The starting design was an 80-residue minibinder with three helices, modelled against a TNase-like domain-containing protein from Eubacteriales. All the structures and binding effects described here are predictions, obtained by scoring computer-generated interfaces, and none was measured.

Target sequence: MDLYKCTIADLAYYENEKRIVVKVDIQDDNIEMSCKVDGVCFSAAGEYYFETFQLFRDRLLELGYGIKCNGSRINAIQSGMMGYCEKIYLVEFGKQALNKDIFNIWDYADIKEFPSTEEQKLFANKWYNGF

Starting binder sequence: RKMTEEAKKLAKDFSSKMADKGLAPPAGQVNPEDYSKEDIEQFKKDHKEFLDEFKKNGGSPKRAKHFQDEHKAFLKAVKQ

The predicted pose of the binder on its target:
Amino acid sequence: MDLYKCTIADLAYYENEKRIVVKVDIQDDNIEMSCKVDGVCFSAAGEYYFETFQLFRDRLLELGYGIKCNGSRINAIQSGMMGYCEKIYLVEFGKQALNKDIFNIWDYADIKEFPSTEEQKLFANKWYNGF
Amino acid sequence: RKMTEEAKKLAKDFSSKMADKGLAPPAGQVNPEDYSKEDIEQFKKDHKEFLDEFKKNGGSPKRAKHFQDEHKAFLKAVKQ
Repeated sequence: MDLYKCTIADLAYYENEKRIVVKVDIQDDNIEMSCKVDGVCFSAAGEYYFETFQLFRDRLLELGYGIKCNGSRINAIQSGMMGYCEKIYLVEFGKQALNKDIFNIWDYADIKEFPSTEEQKLFANKWYNGF
Repeated sequence: RKMTEEAKKLAKDFSSKMADKGLAPPAGQVNPEDYSKEDIEQFKKDHKEFLDEFKKNGGSPKRAKHFQDEHKAFLKAVKQ
């Protein structure tokens, strides 16, 4: 079980940032991610690490919160070999992913755009097809 | 059957180790020029050692198969 300190932004009142603790638990059949926001629990579960992060992040987006971390960036992609850890690539159109492009999902990112899983998947598909 | 805590840690650590070594590129994004024959042989050795240890410590067949499939895809992409 791992704990990560993250910053979330209230999308209606951007200056209202909060600190949360995200619990990540790798279990037999899934990976679980959970936190509390203002006393309310939010959780998601999935088979792979970044997939589960995307489900978890989408639940917070539905409630009007964006997570200010690298995993929230539109260009975040996780390879299959990375599937059980917190590492991702941040990719650019027309360029291969290199070791220098590897980042921790949970590390702070000073971002103002908070894409959904669908938007990240569209970006990823465009990136794969642009070769 | 449930995985042991050792097996759960092994899978996470192996994913992280492969990423740190540059051995976890996205599918179809492998540049063969980035990998020497020595790098590829070390990858094969590390992967076999991981799978043997993972299974010995009660690792799930599903996660073992996932890594086996990723191993095959990587080797195919470097044209080995």

The binder's first and third helices lay against a stretch of the target running from Gly80 to Lys87. Binder Met18, Phe43, Phe67 and Glu70 gathered around target Met81, while binder Ser15, Arg63, His66 and Phe67 met target Tyr84. The loop after the first helix reached further along the surface, placing binder Pro26 among target Tyr89, Ala97, Trp127 and Tyr128. Salt bridges joined binder Lys12 to target Asp2 and Glu86, binder Asp20 to target Lys87, and binder Lys62 to target Glu47.

Each trial made a substitution in the parent, meaning the best design up to that point, and was compared with it.

## Trial 1: E70D

E70D, in the binder's third helix, was predicted to weaken binding greatly. The glutamate had rested against target Gly80 and Met81, whereas the aspartate, one methylene shorter, reached only Met81. Contacts also shifted elsewhere: binder Lys8 gained a salt bridge to target Asp25, for example, while binder Lys62 no longer lay against target Glu47. Since the charge was unchanged, the loss probably reflected reach, or aspartate's poorer fit to a helix. Glu70 stayed.

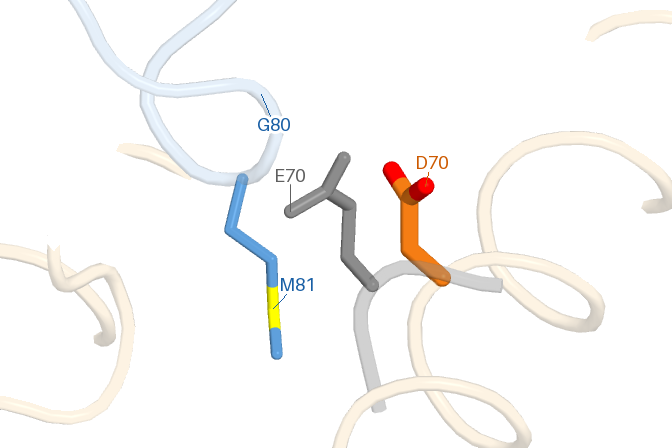
E70D beside target Gly80 and Met81, with the old side chain in gray, the new one in orange and target residues in blue. The close-ups each come from a single predicted structure, whose polar contacts are dashed; only those that persist from model to model count as bonds in the text.

## Trial 2: K62L

With K62L, also in the third helix, predicted affinity fell sharply. The lysine had lain along target Glu47 and formed a salt bridge with it, but the leucine only grazed Glu47 and Asp29. A branched hydrocarbon has little to offer such acidic neighbours. This comparison could not, however, separate the cost of losing lysine from the cost of introducing leucine. The substitution was dropped.

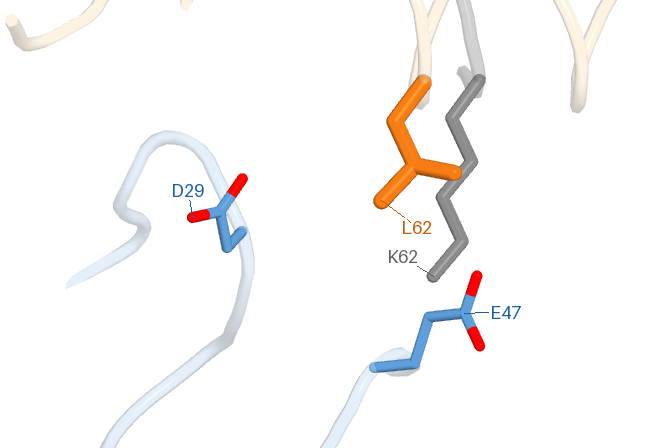
K62L with target Asp29 and Glu47.

## Trial 3: A24K

A24K, in the loop after the first helix, made a far poorer predicted binder. The alanine had nestled against target Met81 and Met82, with its backbone hydrogen-bonded to target Ser79 and Tyr89. The lysine variant could not be placed reliably on the target, so it had no contacts to interpret. Most likely a long, charged side chain could not fit where the main chain approached the target so closely. The parent kept Ala24.

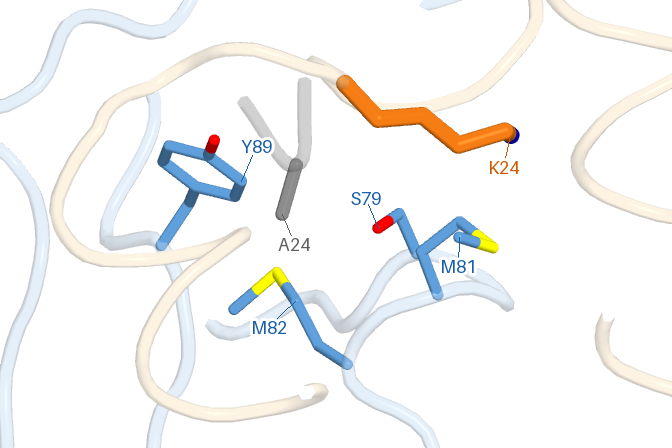
A24K among target Ser79, Met81, Met82 and Tyr89.

## Trial 4: S16M

S16M, in the first helix, scored below the parent. The serine had touched target Cys85 and hydrogen-bonded to target Lys87. Methionine spread across Cys85, Glu86 and Lys87 but could not keep that bond. Covering more surface apparently did not make up for replacing a hydroxyl with a nonpolar chain beside charged residues, and Ser16 was retained.

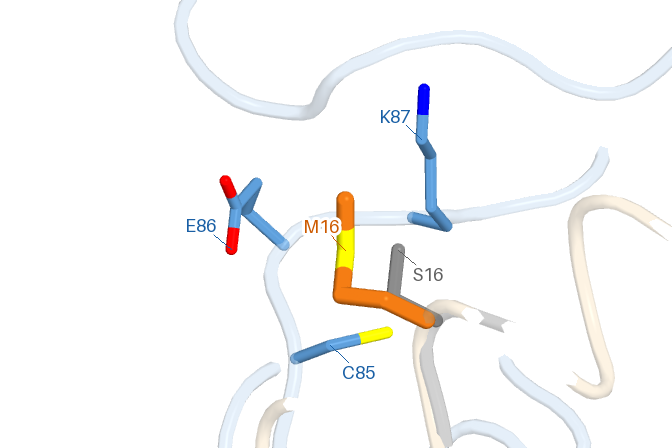
S16M next to target Cys85, Glu86 and Lys87.

## Trial 5: L23P

Predicted affinity dropped steeply with L23P, in the loop leaving the first helix. The leucine had made only glancing contact with target Met81, so lost packing hardly explained the result, and the proline variant gave no dependable bound model. Proline restricts the backbone and removes its amide hydrogen, which may have distorted the loop just before binder Ala24 and its hydrogen bonds. Leu23 remained.

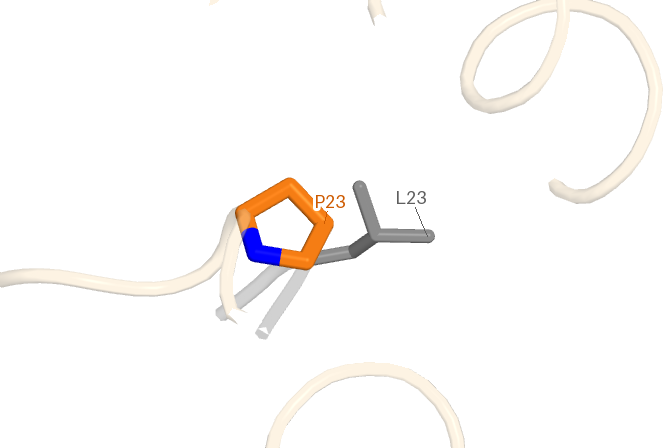
L23P, with no target residue near enough to be drawn.

## Trial 6: A11V

A11V, in the first helix, was predicted to strengthen binding. The alanine had scarcely reached target Tyr84, and the valine's two additional methyl groups brought it into proper contact with that residue. The likely explanation was that a small gap beside the aromatic ring had been filled with nonpolar surface, at no cost in hydrogen bonds. The A11V design became the parent.

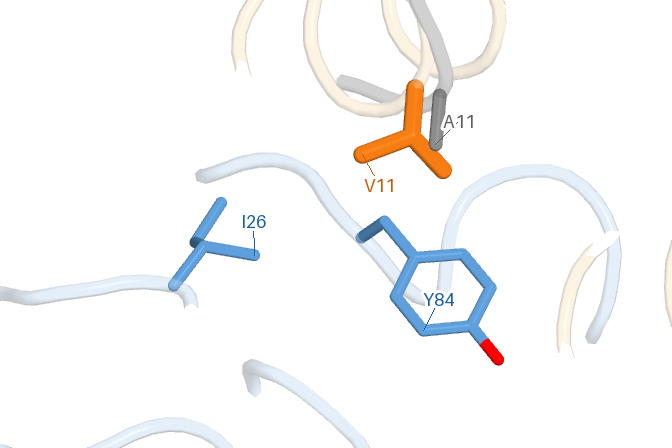
A11V with target Ile26 and Tyr84.

## Trial 7: D20P

D20P, toward the end of the first helix, scored far below the new parent. The aspartate had formed a salt bridge with target Lys87, and with proline there the binding arrangement became too uncertain to read. The substitution removed the charge and also put a helix-breaking residue into a helix. Either could have been responsible, so the trial did not establish the value of the salt bridge alone. Asp20 was kept.

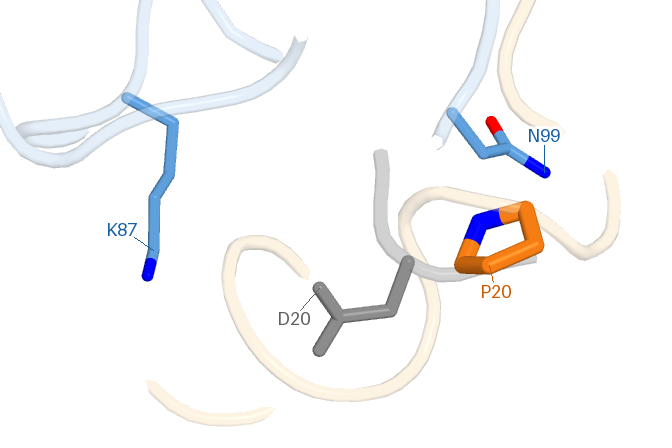
D20P near target Lys87 and Asn99.

## Trial 8: P26W

P26W, in the loop after the first helix, was a much poorer predicted binder. The proline had sat in a largely aromatic pocket formed by target Tyr89, Ala97, Trp127 and Tyr128. Tryptophan still met the aromatic residues, but it left Ala97 and extended to target Ile77, Gln78 and Ser79. Further away, binder His66 lost its hydrogen bond to target Tyr48.

Proline's compact ring stacks well against aromatic side chains and also stiffens a loop. The bulky indole probably sat less well and gave up that rigidity, despite touching more of the target. The parent was unchanged.

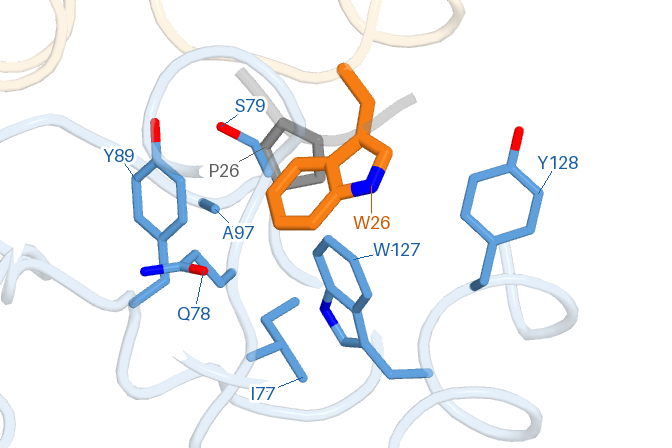
P26W with target Ile77, Gln78, Ser79, Tyr89, Ala97, Trp127 and Tyr128.

## Trial 9: R63I

With R63I, in the third helix, predicted affinity rose markedly. In the parent, the arginine had lain against target Tyr84 and hydrogen-bonded to the backbone of target Gln27 and Asn30. Isoleucine kept only the Tyr84 contact. The binder's N-terminal end also settled differently, with Met3 gaining contact with target Ile26 and Gln27, and Glu5 bonding to the backbone of target Met1. Meanwhile binder Lys12 lost touch with target Ile26, and binder His66 lost its bond to target Tyr48.

Arginine's hydrogen bonds were evidently dispensable. A long, charged side chain is costly to immobilize and strip of water, and isoleucine's particular shape may have suited the space beside Tyr84 better. The gain could also have come partly from the rearranged N-terminal contacts. The A11V/R63I design became the parent.

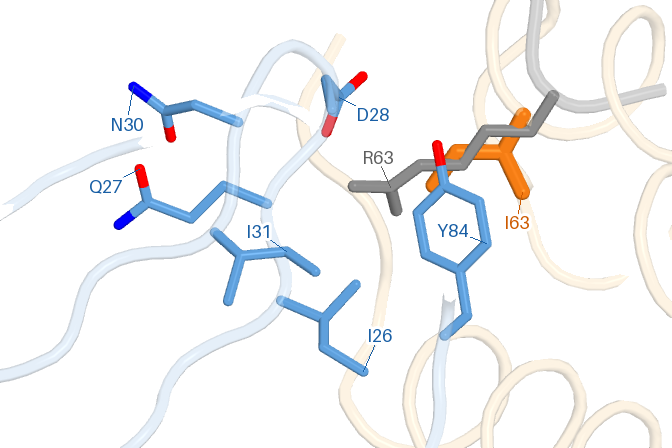
R63I with target Ile26, Gln27, Asp28, Asn30, Ile31 and Tyr84.

## Trial 10: R1K

R1K, at the binder's N-terminus, left predicted affinity essentially unchanged. Arginine and lysine each just brushed target Asp28. Exchanging one flexible, positive side chain for another at the fringe of the interface gave the target little to distinguish, and Arg1 stayed.

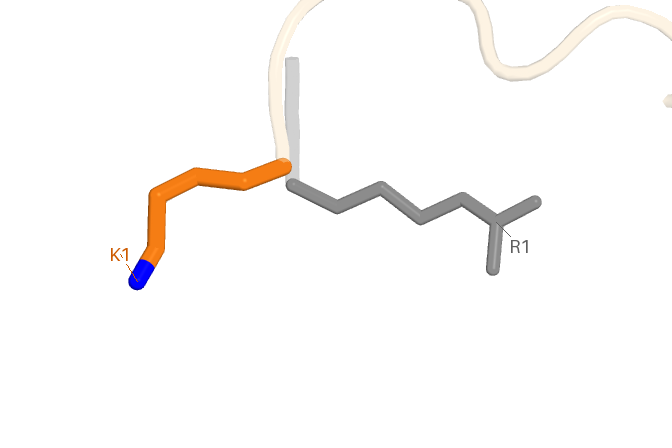
R1K, with no target residue within drawing range.

## Trial 11: N31D

N31D, in the loop between the first and second helices, scored level with the parent. Neither the asparagine nor the aspartate held a consistent contact with the target. The added negative charge presumably faced solvent and found no partner. The substitution was not carried forward.

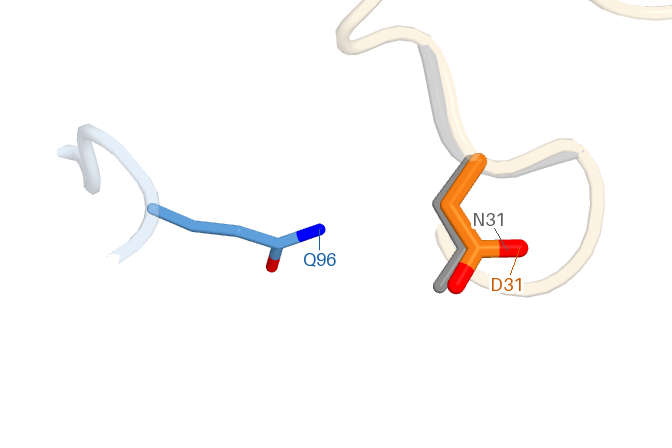
N31D in the vicinity of target Gln96.

## Trial 12: K62R

K62R made no appreciable difference to predicted binding. In this parent, the lysine lay against target Glu47, formed a salt bridge with it and hydrogen-bonded to the backbone of target Asp29. Arginine left Glu47, instead resting against Asp29 and hydrogen-bonding to target Tyr84 and the backbone of target Asp28. Either the new contacts compensated for the old, or neither set contributed much. Lys62 was retained.

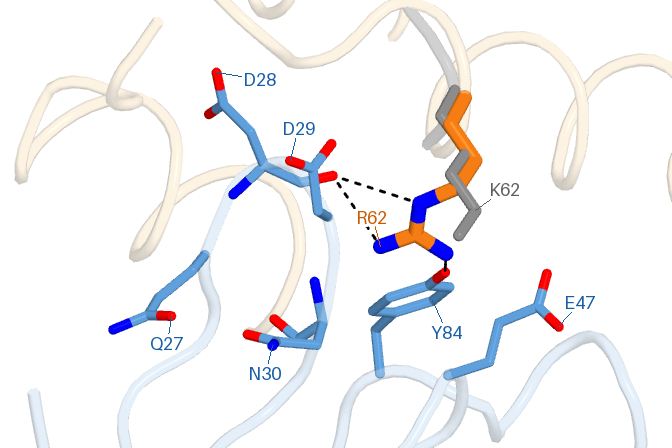
K62R with target Gln27, Asp28, Asp29, Asn30, Glu47 and Tyr84.

## Trial 13: I63L

I63L was predicted to weaken binding severely. Both isomers contacted target Tyr84, and the visible difference lay nearby, where binder Val11 lost the contact it made with target Ile26 in this parent. That small change did not fully explain so large a fall. Isoleucine branches at the beta carbon and leucine one carbon further out, so leucine may have nudged the helices out of their fit. Hydrophobicity alone was therefore not enough at this position, and Ile63 stayed.

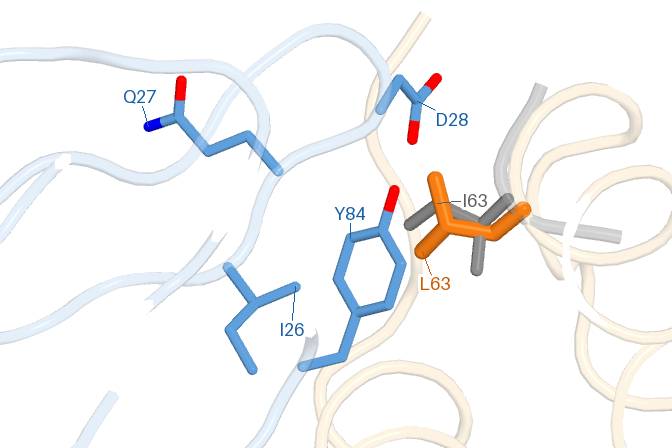
I63L beside target Ile26, Gln27, Asp28 and Tyr84.

## Trial 14: F67Y

F67Y, in the third helix, was about as good a predicted binder as the parent. Tyrosine preserved the phenylalanine's contacts with target Met81 and Tyr84 and added a hydrogen bond to the Met81 backbone. A hydroxyl must give up water to make such a bond, which may be why it brought no net gain. The parent kept Phe67.

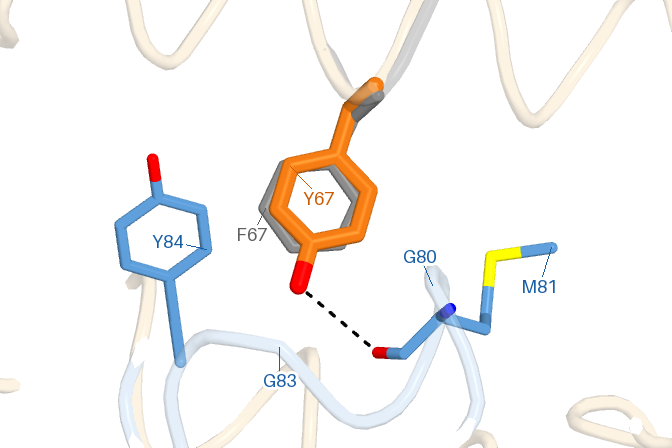
F67Y with target Gly80, Met81, Gly83 and Tyr84.

## Trial 15: H66L

Predicted affinity fell a long way with H66L, in the third helix. The histidine had fitted against target Tyr48, Gly80 and Tyr84 and hydrogen-bonded to the Gly80 backbone. Leucine still reached both tyrosines but lost Gly80 entirely, and binder Lys62 no longer lay against target Glu47. The site seemed to favor a flat ring with a polar nitrogen, which leucine's similar bulk could not replace. The substitution was rejected.

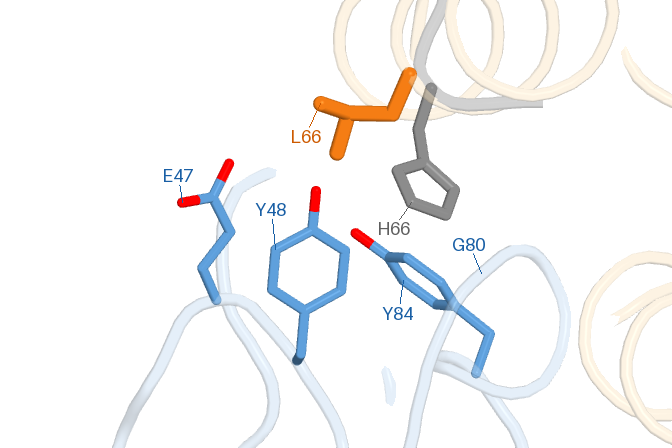
H66L among target Glu47, Tyr48, Gly80 and Tyr84.

## Trial 16: H66A

H66A scored far below the parent. Alanine gave up the histidine's contacts with target Tyr48 and Gly80 and was left only skimming Tyr84. Binder Pro26 also lost a contact with target Ile77. Since a small side chain and a larger aliphatic one both did badly, crowding was an unlikely common cause. Both lacked the ring and its hydrogen bond to Gly80, and His66 was kept.

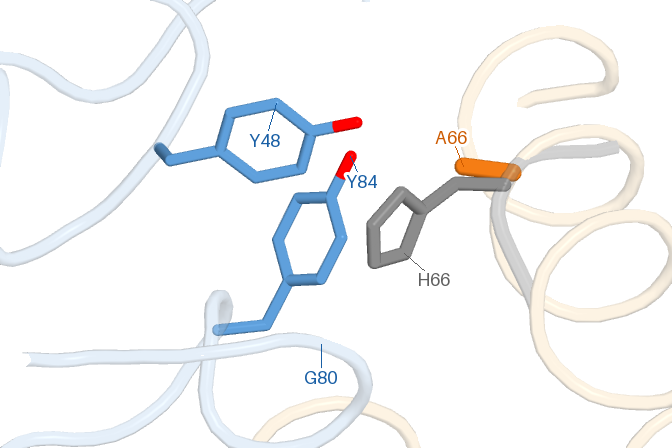
H66A with target Tyr48, Gly80 and Tyr84.

## Trial 17: K62A

With K62A, predicted affinity held roughly steady. The alanine lost the lysine's salt bridge to target Glu47 and its hydrogen bond to the Asp29 backbone, and made only marginal contact with target Asp28. Those interactions therefore seemed to contribute little in this parent.

This put K62L in a different light, because loss of charge alone could not account for both results. Leucine itself may have been awkward at this polar edge, or the lysine may have mattered more in the starting design, before A11V/R63I. The trials did not distinguish these possibilities. Lys62 remained.

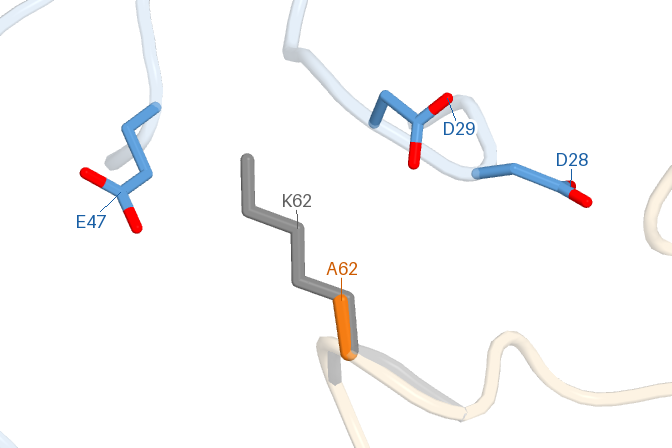
K62A near target Asp28, Asp29 and Glu47.

## Trial 18: V11W

V11W was predicted to weaken binding drastically. The valine had fitted against target Ile26 and Tyr84, while the tryptophan variant yielded no trustworthy placement on the target. Taken with the gain from alanine to valine, this suggested a space of limited size, which valine filled and an indole overfilled. Val11 was retained.

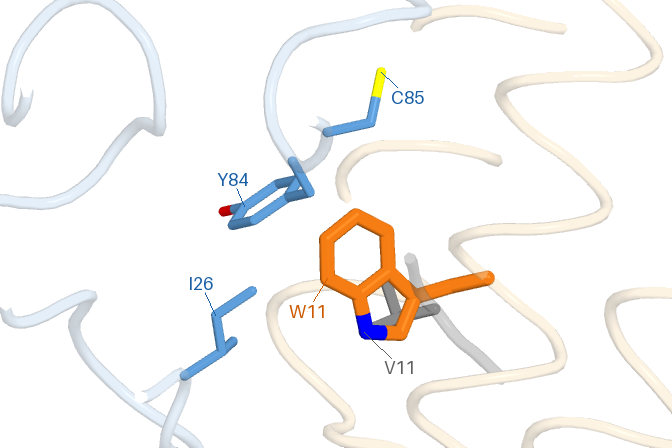
V11W with target Ile26, Tyr84 and Cys85.

## The final design

The best design overall was A11V/R63I. It was a far better predicted binder than the starting design, and its interface was modelled with confidence. Its two substitutions lay on different helices, but both placed a beta-branched, nonpolar side chain against target Tyr84.

Final binder sequence: RKMTEEAKKLVKDFSSKMADKGLAPPAGQVNPEDYSKEDIEQFKKDHKEFLDEFKKNGGSPKIAKHFQDEHKAFLKAVKQ

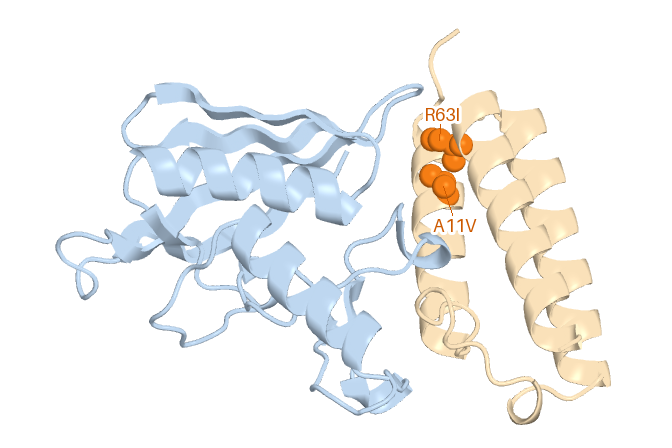
The whole final complex, with the target in pale blue, the binder in pale orange and the A11V/R63I side chains as orange spheres.

## What this target wants from a binder

The predictions favored a close fit around target Met81 and Tyr84. On the binder, that meant valine at position 11 and isoleucine specifically at 63, with phenylalanine or tyrosine at 67. Histidine was preferred at 66, where it met both target Tyr48 and Tyr84 and bonded to the Gly80 backbone. At 70, glutamate's reach was favored over that of aspartate.

Along the binder's first helix and the following loop, the models favored a small hydrogen-bonding serine at 16, aspartate at 20 opposite target Lys87, a small alanine at 24, and proline at 26 in the target's aromatic pocket. Binder positions 1 and 31 tolerated the conservative changes tried. Position 62 accepted lysine, arginine or alanine in the improved design, although leucine did badly there in the starting one.

The predictions argued against tryptophan at binder positions 11 and 26, lysine at 24, methionine at 16, proline at 20 or 23, leucine at 63, and leucine or alanine at 66. Touching more target residues or adding a hydrogen bond did not by itself raise predicted affinity. What the models favored were compact nonpolar side chains shaped to the space beside target Tyr84, with the polar contacts to target Gly80 and Lys87 left intact.